The target is a bacterial toxin of the PemK/MazF family, part of a type II toxin-antitoxin system. The site addressed by the nanobody binder comprises a helix near the toxin's C-terminus and the adjacent strands and loops.

Target sequence: MYNEIFWAYVNFTNRSDGKRRPVLVIRQTETNYVVYRITTKYDNKSDWIKNKYLKISDWKQAGLQRLYWIDTIRPYNLPIVSTSLNYIGRLSDHDLHELMLIITKQS

Starting nanobody: EVQLVESGGGLVQPGRSLTLSCAASGSISNSDRVGWYRQAPGKQRELVAAIVRSSSMYADSVKGRFTISRDNAKNSIYLQMNSLRPEDTALYYCARAEGRDLLEIYWGQGTQVTVSS

This is the structural model for those sequences.
């Protein structure tokens, strides 16, 4: 599960048109998936924000249909009881190395 | 639960070699990201080298001189440091991020490397 990418369906249980977003699962607690958001919305961000976004260079290997970025500014808690995850893929080892470089600089 | 113990540091002359070792108290798997970081006085801690599965990453300043390796059967991580320079002087830490929790990074206590005439 960890370093794996999923479609997350939150706050919209049992709805076929519910909002979904790709997320990277980085931890699972007893009650939550802890995730980073994955987004295509990069170009209009400030330089400070862009420095906190990781380009998923190997997006095709990761199972994505286009270029995405991981938003590492903060993780989000998704309640396990109300969140459905559909597997997309896994970060390449290269992208994982780059992710961990950003994460360890913030700590 | 997981403990990391570094060894192999010391005082060496420029141009010499040194091998750092890191013993982990628990099992290391290929899905774990393990590595070496260093911190010189007055500077931020920086990545030196890391490995996950068969992929390695090196800081630009050490490429071609340092080699990271791992022996999962011995629960050990190694850093071969060749052509040492005074700028490599730092406290070297072993680090591990388990594949199940990328936010939980385990650090060792560090081993000092001093490169001086």
């Amino acid at each position: 599960m960890y370093n794996e990418i999923f479609w997350a369906y939150v706050n919209f249980t049992n709805r076929s048109d519910g909002k979904r977003r790709p997320v990277l699962v980085i931890r699972q607690t007893e009650t939550n998936y802890v995730v980073y958001r994955i987004t295509t919305k990069y170009d209009n961000k400030s330089d400070w924000i862009k420095n906190k976004y990781l380009k998923i260079s190997d997006w095709k290997q990761a199972g994505l249909q286009r270029l995405y970025w991981i938003d590492t500014i903060r993780p989000y808690n998704l309640p396990i009881v109300s969140t459905s995850l559909n597997y997309i893929g896994r970060l390449s080892d290269h992208d994982l190395h780059e992710l961990m470089l950003i994460i360890t600089k913030q700590s | 639960e997981v403990q990391l113990v570094e060894s192999g540091g010391g005082l060496v002359q420029p141009g010499r070699s040194l091998t750092l070792s890191c013993a982990a108290s628990g099992s290391i798997s290929n899905s774990d990201r393990v590595g070496w970081y260093r911190q010189a006085p007055g500077k931020q801690r920086e990545l030196v080298a890391a490995i996950v599965r068969s992929s390695s990453m090196y800081a630009d300043s050490v490429k071609g001189r340092f080699t990271i390796s791992r022996d999962n059967a011995k629960n050990s991580i190694y850093l071969q440091m060749n052509s040492l320079r005074p700028e490599d002087t730092a406290l070297y830490y072993c680090a591990r991020a388990e594949g199940r929790d990328l936010l939980e990074i385990y650090w060792g206590q560090g081993t000092q490397v001093t490169v001086s005439s």

Residues are numbered sequentially along each chain, not by an antibody scheme. All structures are predicted, and all changes in binding are computed from them rather than measured. Each variant is built on, and compared with, the best design so far, called the working design.

The first mutation, L103W in CDR3, is expected to hurt binding. The binder's Leu103 rests against target Ile26, whereas the tryptophan variant cannot be placed reliably on the toxin. The indole may be too bulky here, and leucine stays.

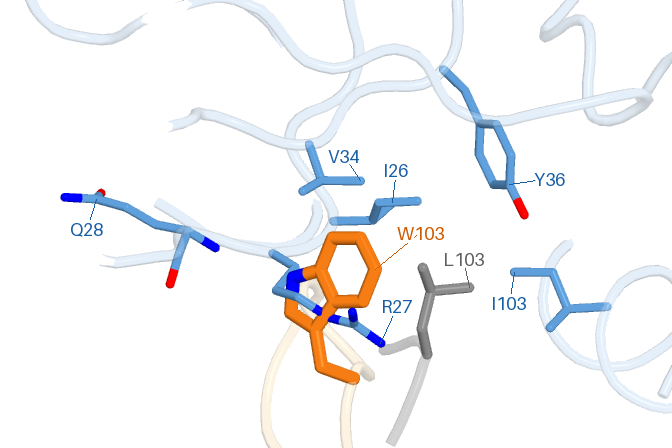
L103W overlaid on the earlier design's pose, with the old side chain in gray, the new one in orange and target residues, including Ile26, Tyr36 and Ile103, in blue. In every panel, a dashed line is a polar contact in that particular model; the text counts only contacts that most of the models share.

Together, R33I in CDR1 and R100S in CDR3 are expected to help. The binder's Arg33 hydrogen-bonds to target His97 and lies against it and Met100, while isoleucine meets Leu96 and Met100, a nonpolar patch that plausibly suits it better. Binder position 100 touches target Tyr2 either way. Elsewhere, binder Arg53 gains a hydrogen bond to the backbone of target Leu91, and binder Ser55 loses its backbone hydrogen bond to His97. Neither mutation can be credited alone, and both enter the working design.

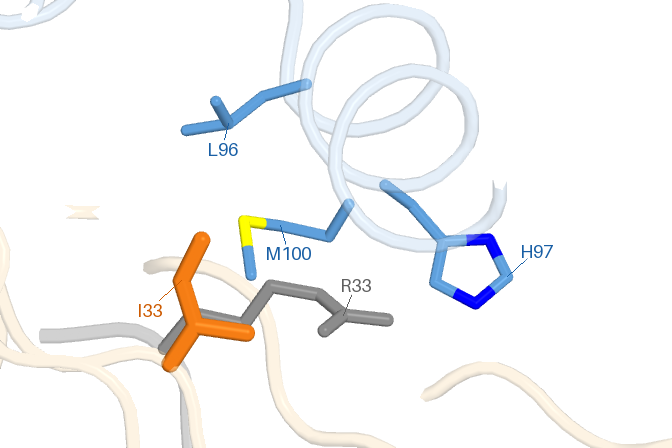
R33I beside target Leu96, His97 and Met100.

L102I, in CDR3, is expected to help greatly. Leucine touches target Asn3 and Met100; isoleucine keeps these and also reaches Ile26, Leu99 and Ile103. Since the two side chains are isomers, the gain probably comes from shape, with branching nearer the backbone fitting the hydrophobic surface between strand and helix. The mutation is carried forward.

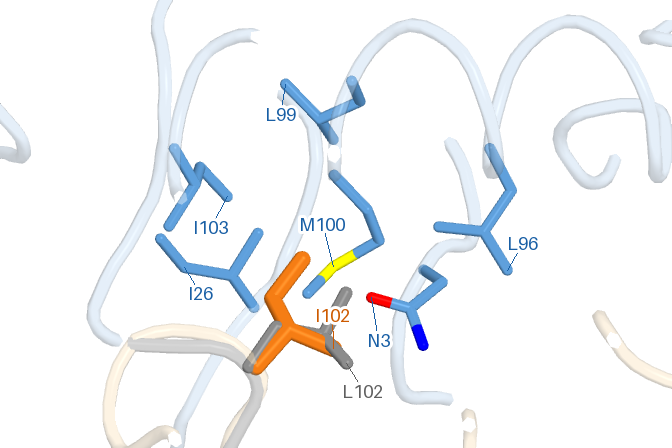
L102I among target Asn3, Ile26, Leu99, Met100 and Ile103.

In CDR2, S54F is expected to make little difference. Serine hydrogen-bonds to target Asp93, which phenylalanine only grazes, so that bond appears dispensable. The working design keeps serine.

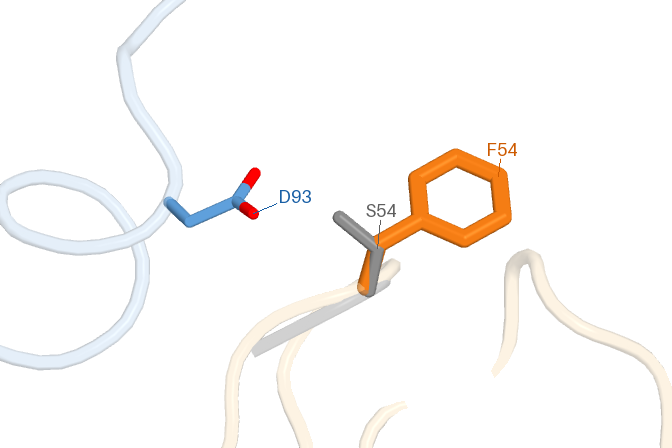
S54F next to target Asp93.

The neighbouring CDR2 mutation R53M is expected to hurt severely. Although close to the positive target Arg90, the binder's Arg53 lies against it, forms a salt bridge with Asp93 and hydrogen-bonds to the Leu91 backbone. Methionine offers a long chain without the charge or hydrogen-bond donors, which may be why no dependable complex is predicted.

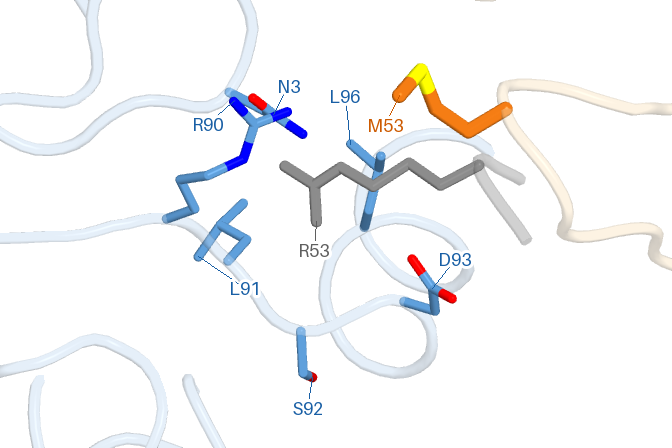
R53M with target Arg90, Leu91, Asp93 and Leu96.

Reversing the charge with R53E is also expected to hurt greatly, and again the binding geometry is uncertain. Glutamate might in principle pair with target Arg90, but it would repel Asp93 and cannot donate a hydrogen bond to Leu91. Those partners seem to matter more, and arginine is retained.

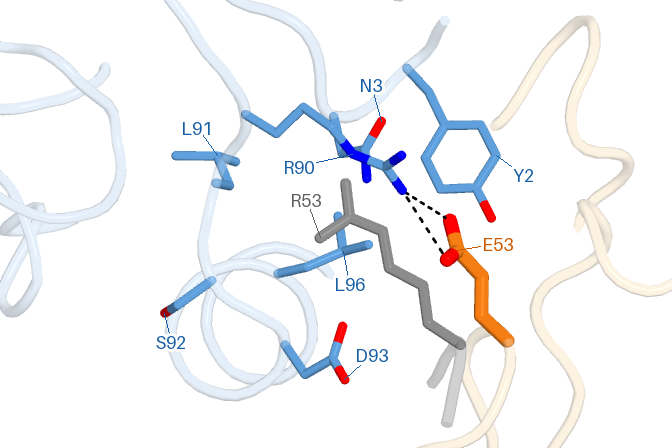
R53E with target Arg90, Leu91, Ser92 and Asp93.

A97S, at the base of CDR3, is expected to hurt and is not kept. Alanine and serine both make only marginal contact with target Met100, so the contacts do not explain the loss.

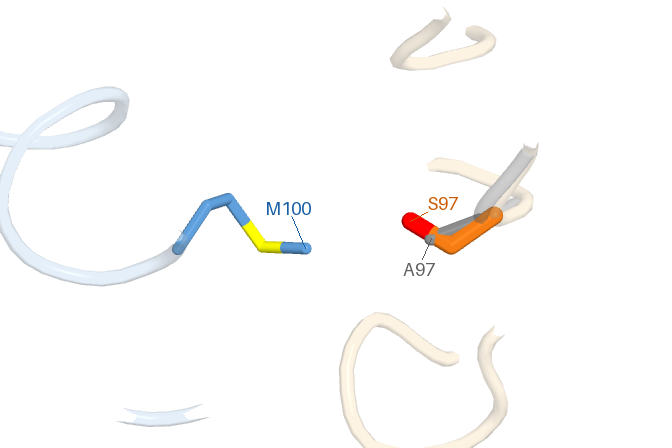
A97S near target Met100.

A variant combining S54R in CDR2 with I102M in CDR3 is expected to hurt substantially. Arginine gives up the serine's hydrogen bond to target Asp93, and methionine retains only Met100 from the isoleucine's broad set of partners. Framework contacts shift too, with binder Tyr37 leaving target Thr104 for His97 and Met100. Because position 54 tolerates phenylalanine, the lost packing at binder position 102 is the likelier cause, though the pair does not isolate it. Both mutations are dropped.

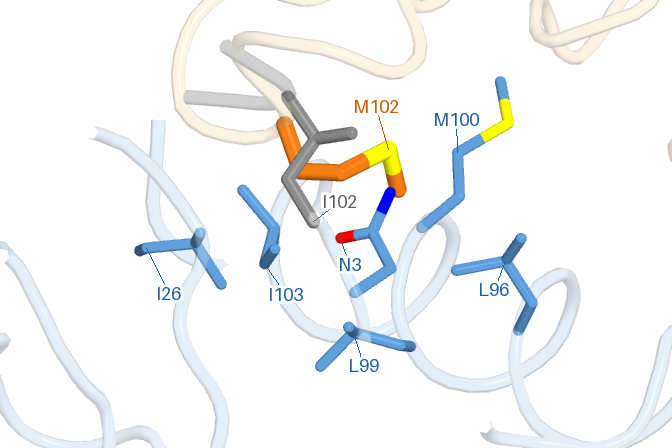
I102M among target Asn3, Ile26, Leu99, Met100 and Ile103.

Pairing R53Y in CDR2 with I105H in CDR3 is expected to hurt badly, and yields no trustworthy arrangement of the two proteins. Tyrosine cannot reproduce the salt bridge to target Asp93, while histidine puts a polar ring where isoleucine lies against target Met100 and Thr104. Either could be responsible, and neither is kept.

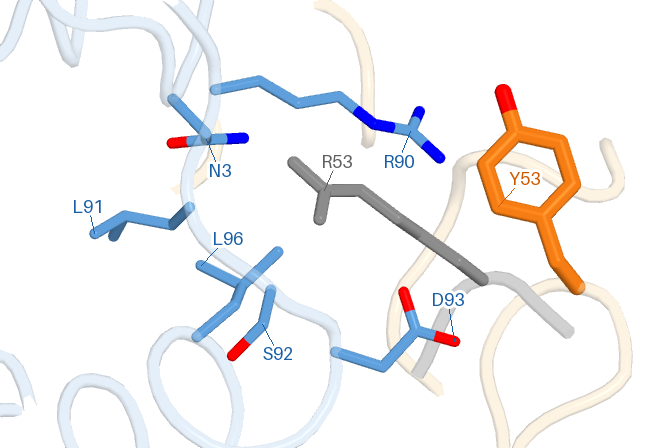
R53Y overlaid on the earlier design's pose, near target Arg90, Leu91 and Asp93.

With I33F in CDR1, predicted binding is essentially unchanged. Phenylalanine keeps the contact with target Met100 but not Leu96, and binder Ile105 loses its hold on Met100. Position 33 seems to accept a larger hydrophobic group without profiting from it, so isoleucine remains.

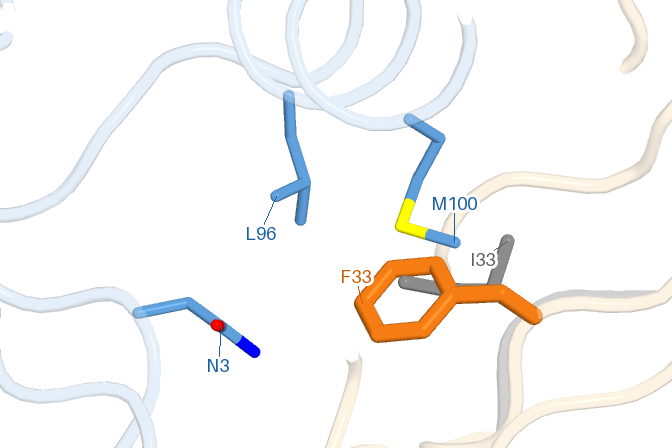
I33F beside target Asn3, Leu96 and Met100.

The CDR2 mutations V52T and S54Q are jointly expected to hurt a great deal. In the working design, binder Val52 nestles against target Asp93, Leu96 and His97, and binder Ser54 hydrogen-bonds to Asp93; the variant has no reliable placement. Threonine swaps a valine methyl for a hydroxyl, which may be costly to bury, although glutamine could also contribute. The pair is set aside.

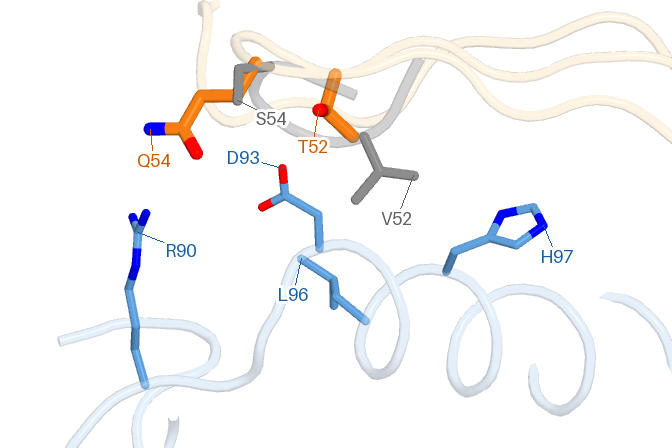
V52T and S54Q overlaid on the earlier design's pose, with target Arg90, Asp93, Leu96 and His97.

V52N on its own is likewise expected to hurt severely. No convincing complex emerges, but a polar amide is plausibly a poor substitute for valine against target Leu96 and the His97 ring. Valine stays.

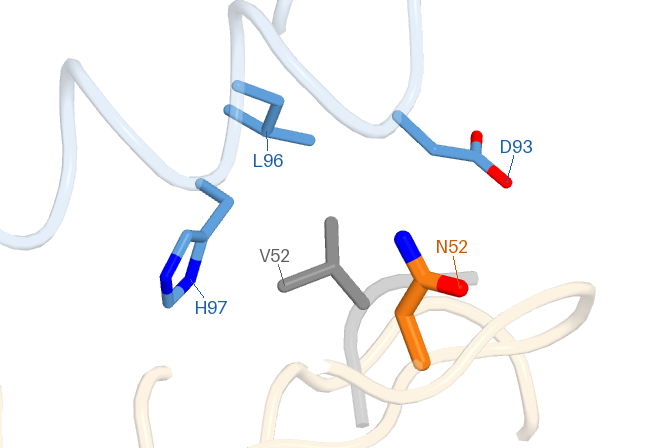
V52N overlaid on the earlier design's pose, with target Asp93, Leu96 and His97.

E104K reverses a charge in CDR3 and is expected to help. The glutamate only brushes target Arg27, and the lysine has no persistent partner, so direct contacts do not account for the gain. The effect may be indirect: binder Tyr37 moves from target Thr104 to Leu101 and hydrogen-bonds to His97, and binder Ala97 settles against target Met100. Meanwhile, the binder's Leu47 loses target Leu101, and its Ser54 loses the bond to Asp93. Lysine joins the working design.

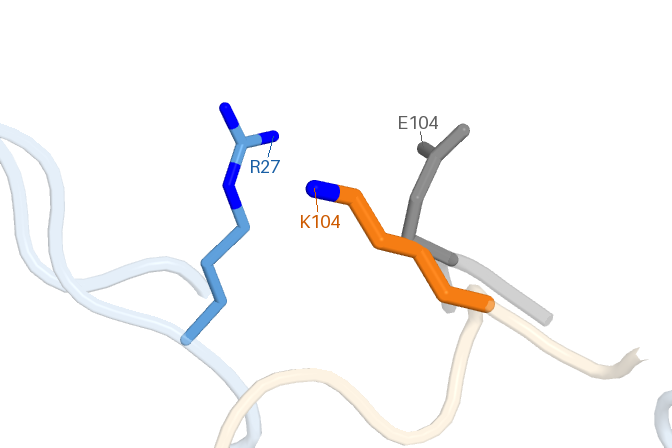
E104K near target Arg27.

Back in CDR2, V52I is expected to hurt markedly and is not adopted. Isoleucine still meets target Leu96 and His97 but no longer Asp93, and among other shifts, binder Tyr37 loses its hydrogen bond to His97 and binder Met57 parts from His94. The space apparently fits valine so closely that an extra carbon disturbs how the nanobody sits on the helix.

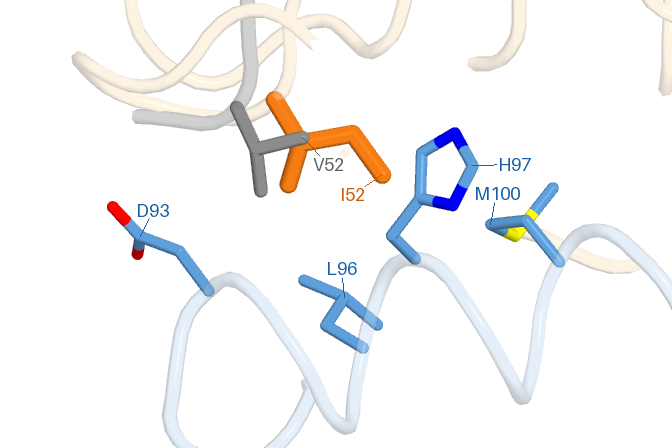
V52I against target Asp93, Leu96, His97 and Met100.

Applied to the present working design, L103W is expected to hurt greatly. Tryptophan preserves the leucine's contacts with target Ile26 and Ile103 and adds Tyr36, but binder Ala97 comes away from target Met100. Accommodating the large ring may cost more than the added contact returns, and leucine is again retained.

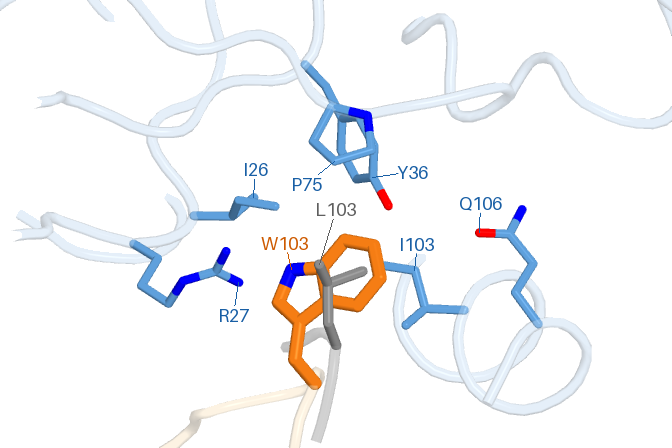
L103W among target Ile26, Tyr36, Pro75 and Ile103.

Introducing D101Q and I105S together in CDR3 is expected to hurt heavily, leaving the docking uncertain. Glutamine lacks the charge behind binder Asp101's salt bridge to target Arg27, and serine is probably too small and polar to replace isoleucine against target Met100 and Ile103. Their effects cannot be separated, and both are discarded.

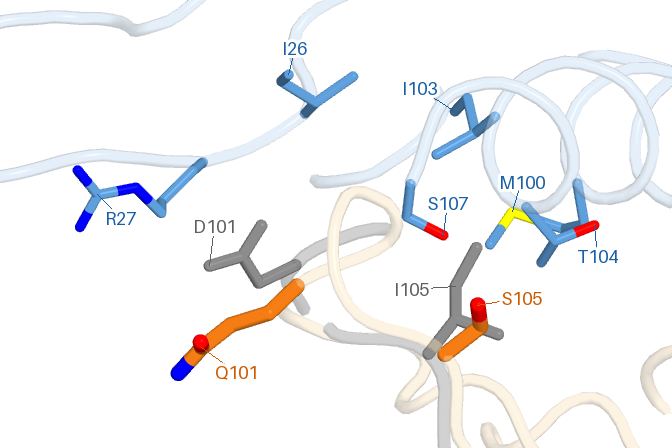
D101Q and I105S with target Arg27, Met100, Ile103 and Thr104.

S55D in CDR2, combined with S100E in CDR3, is expected to hurt sharply. The binder's Ser55 hydrogen-bonds to target Asp93, whereas aspartate loses that bond and sets one negative charge beside another. Glutamate at binder position 100 touches target Tyr2 as serine does. Repulsion at Asp93 is thus the more evident explanation, though untested alone, and both serines stay.

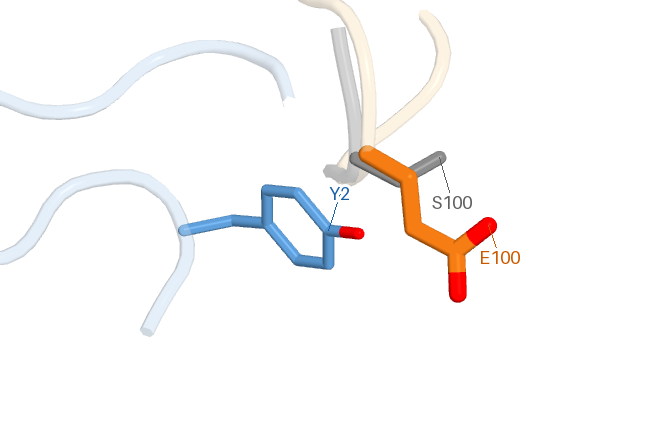
S100E next to target Tyr2.

The best design overall carries R33I, R100S, L102I and E104K. It is predicted to bind far better than the starting nanobody, and its interface is modelled with confidence.

Final nanobody: EVQLVESGGGLVQPGRSLTLSCAASGSISNSDIVGWYRQAPGKQRELVAAIVRSSSMYADSVKGRFTISRDNAKNSIYLQMNSLRPEDTALYYCARAEGSDILKIYWGQGTQVTVSS

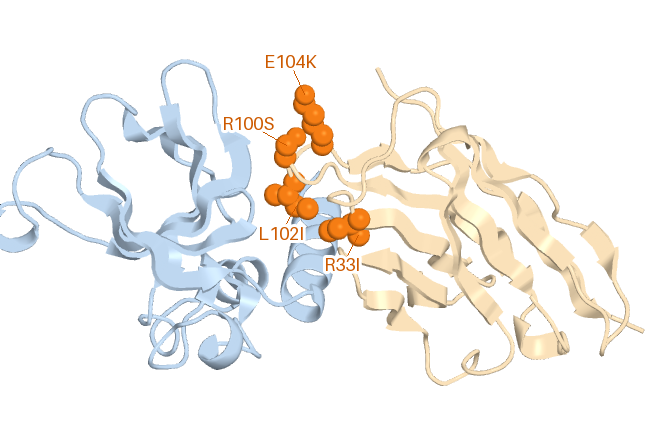
The final complex, with the target in pale blue, the binder in pale orange and the side chains that differ from the start as orange spheres.

For this target, the predictions favor closely fitting aliphatic side chains over the hydrophobic surface formed by its Ile26, Leu96, Leu99, Met100 and Ile103. On the binder, that means isoleucine at 102, leucine at 103 and valine at 52, supported by Ile105, a small alanine at 97 and either isoleucine or phenylalanine at 33. Around this core they favor complementary polar groups: binder Arg53 and Ser55 facing target Asp93, binder Asp101 facing target Arg27, and framework Tyr37 facing target His97. The evidence is strongest for Arg53, since binder positions 55, 100, 101 and 105 change only in paired mutations and Tyr37 is never varied. Lysine is preferred to glutamate at binder position 104, despite having no lasting contact. The predictions disfavor replacing Arg53, making position 52 larger or more polar, and placing tryptophan at 103 or serine at 97; less directly, they also argue against methionine at 102 and an acidic side chain beside the target's Asp93.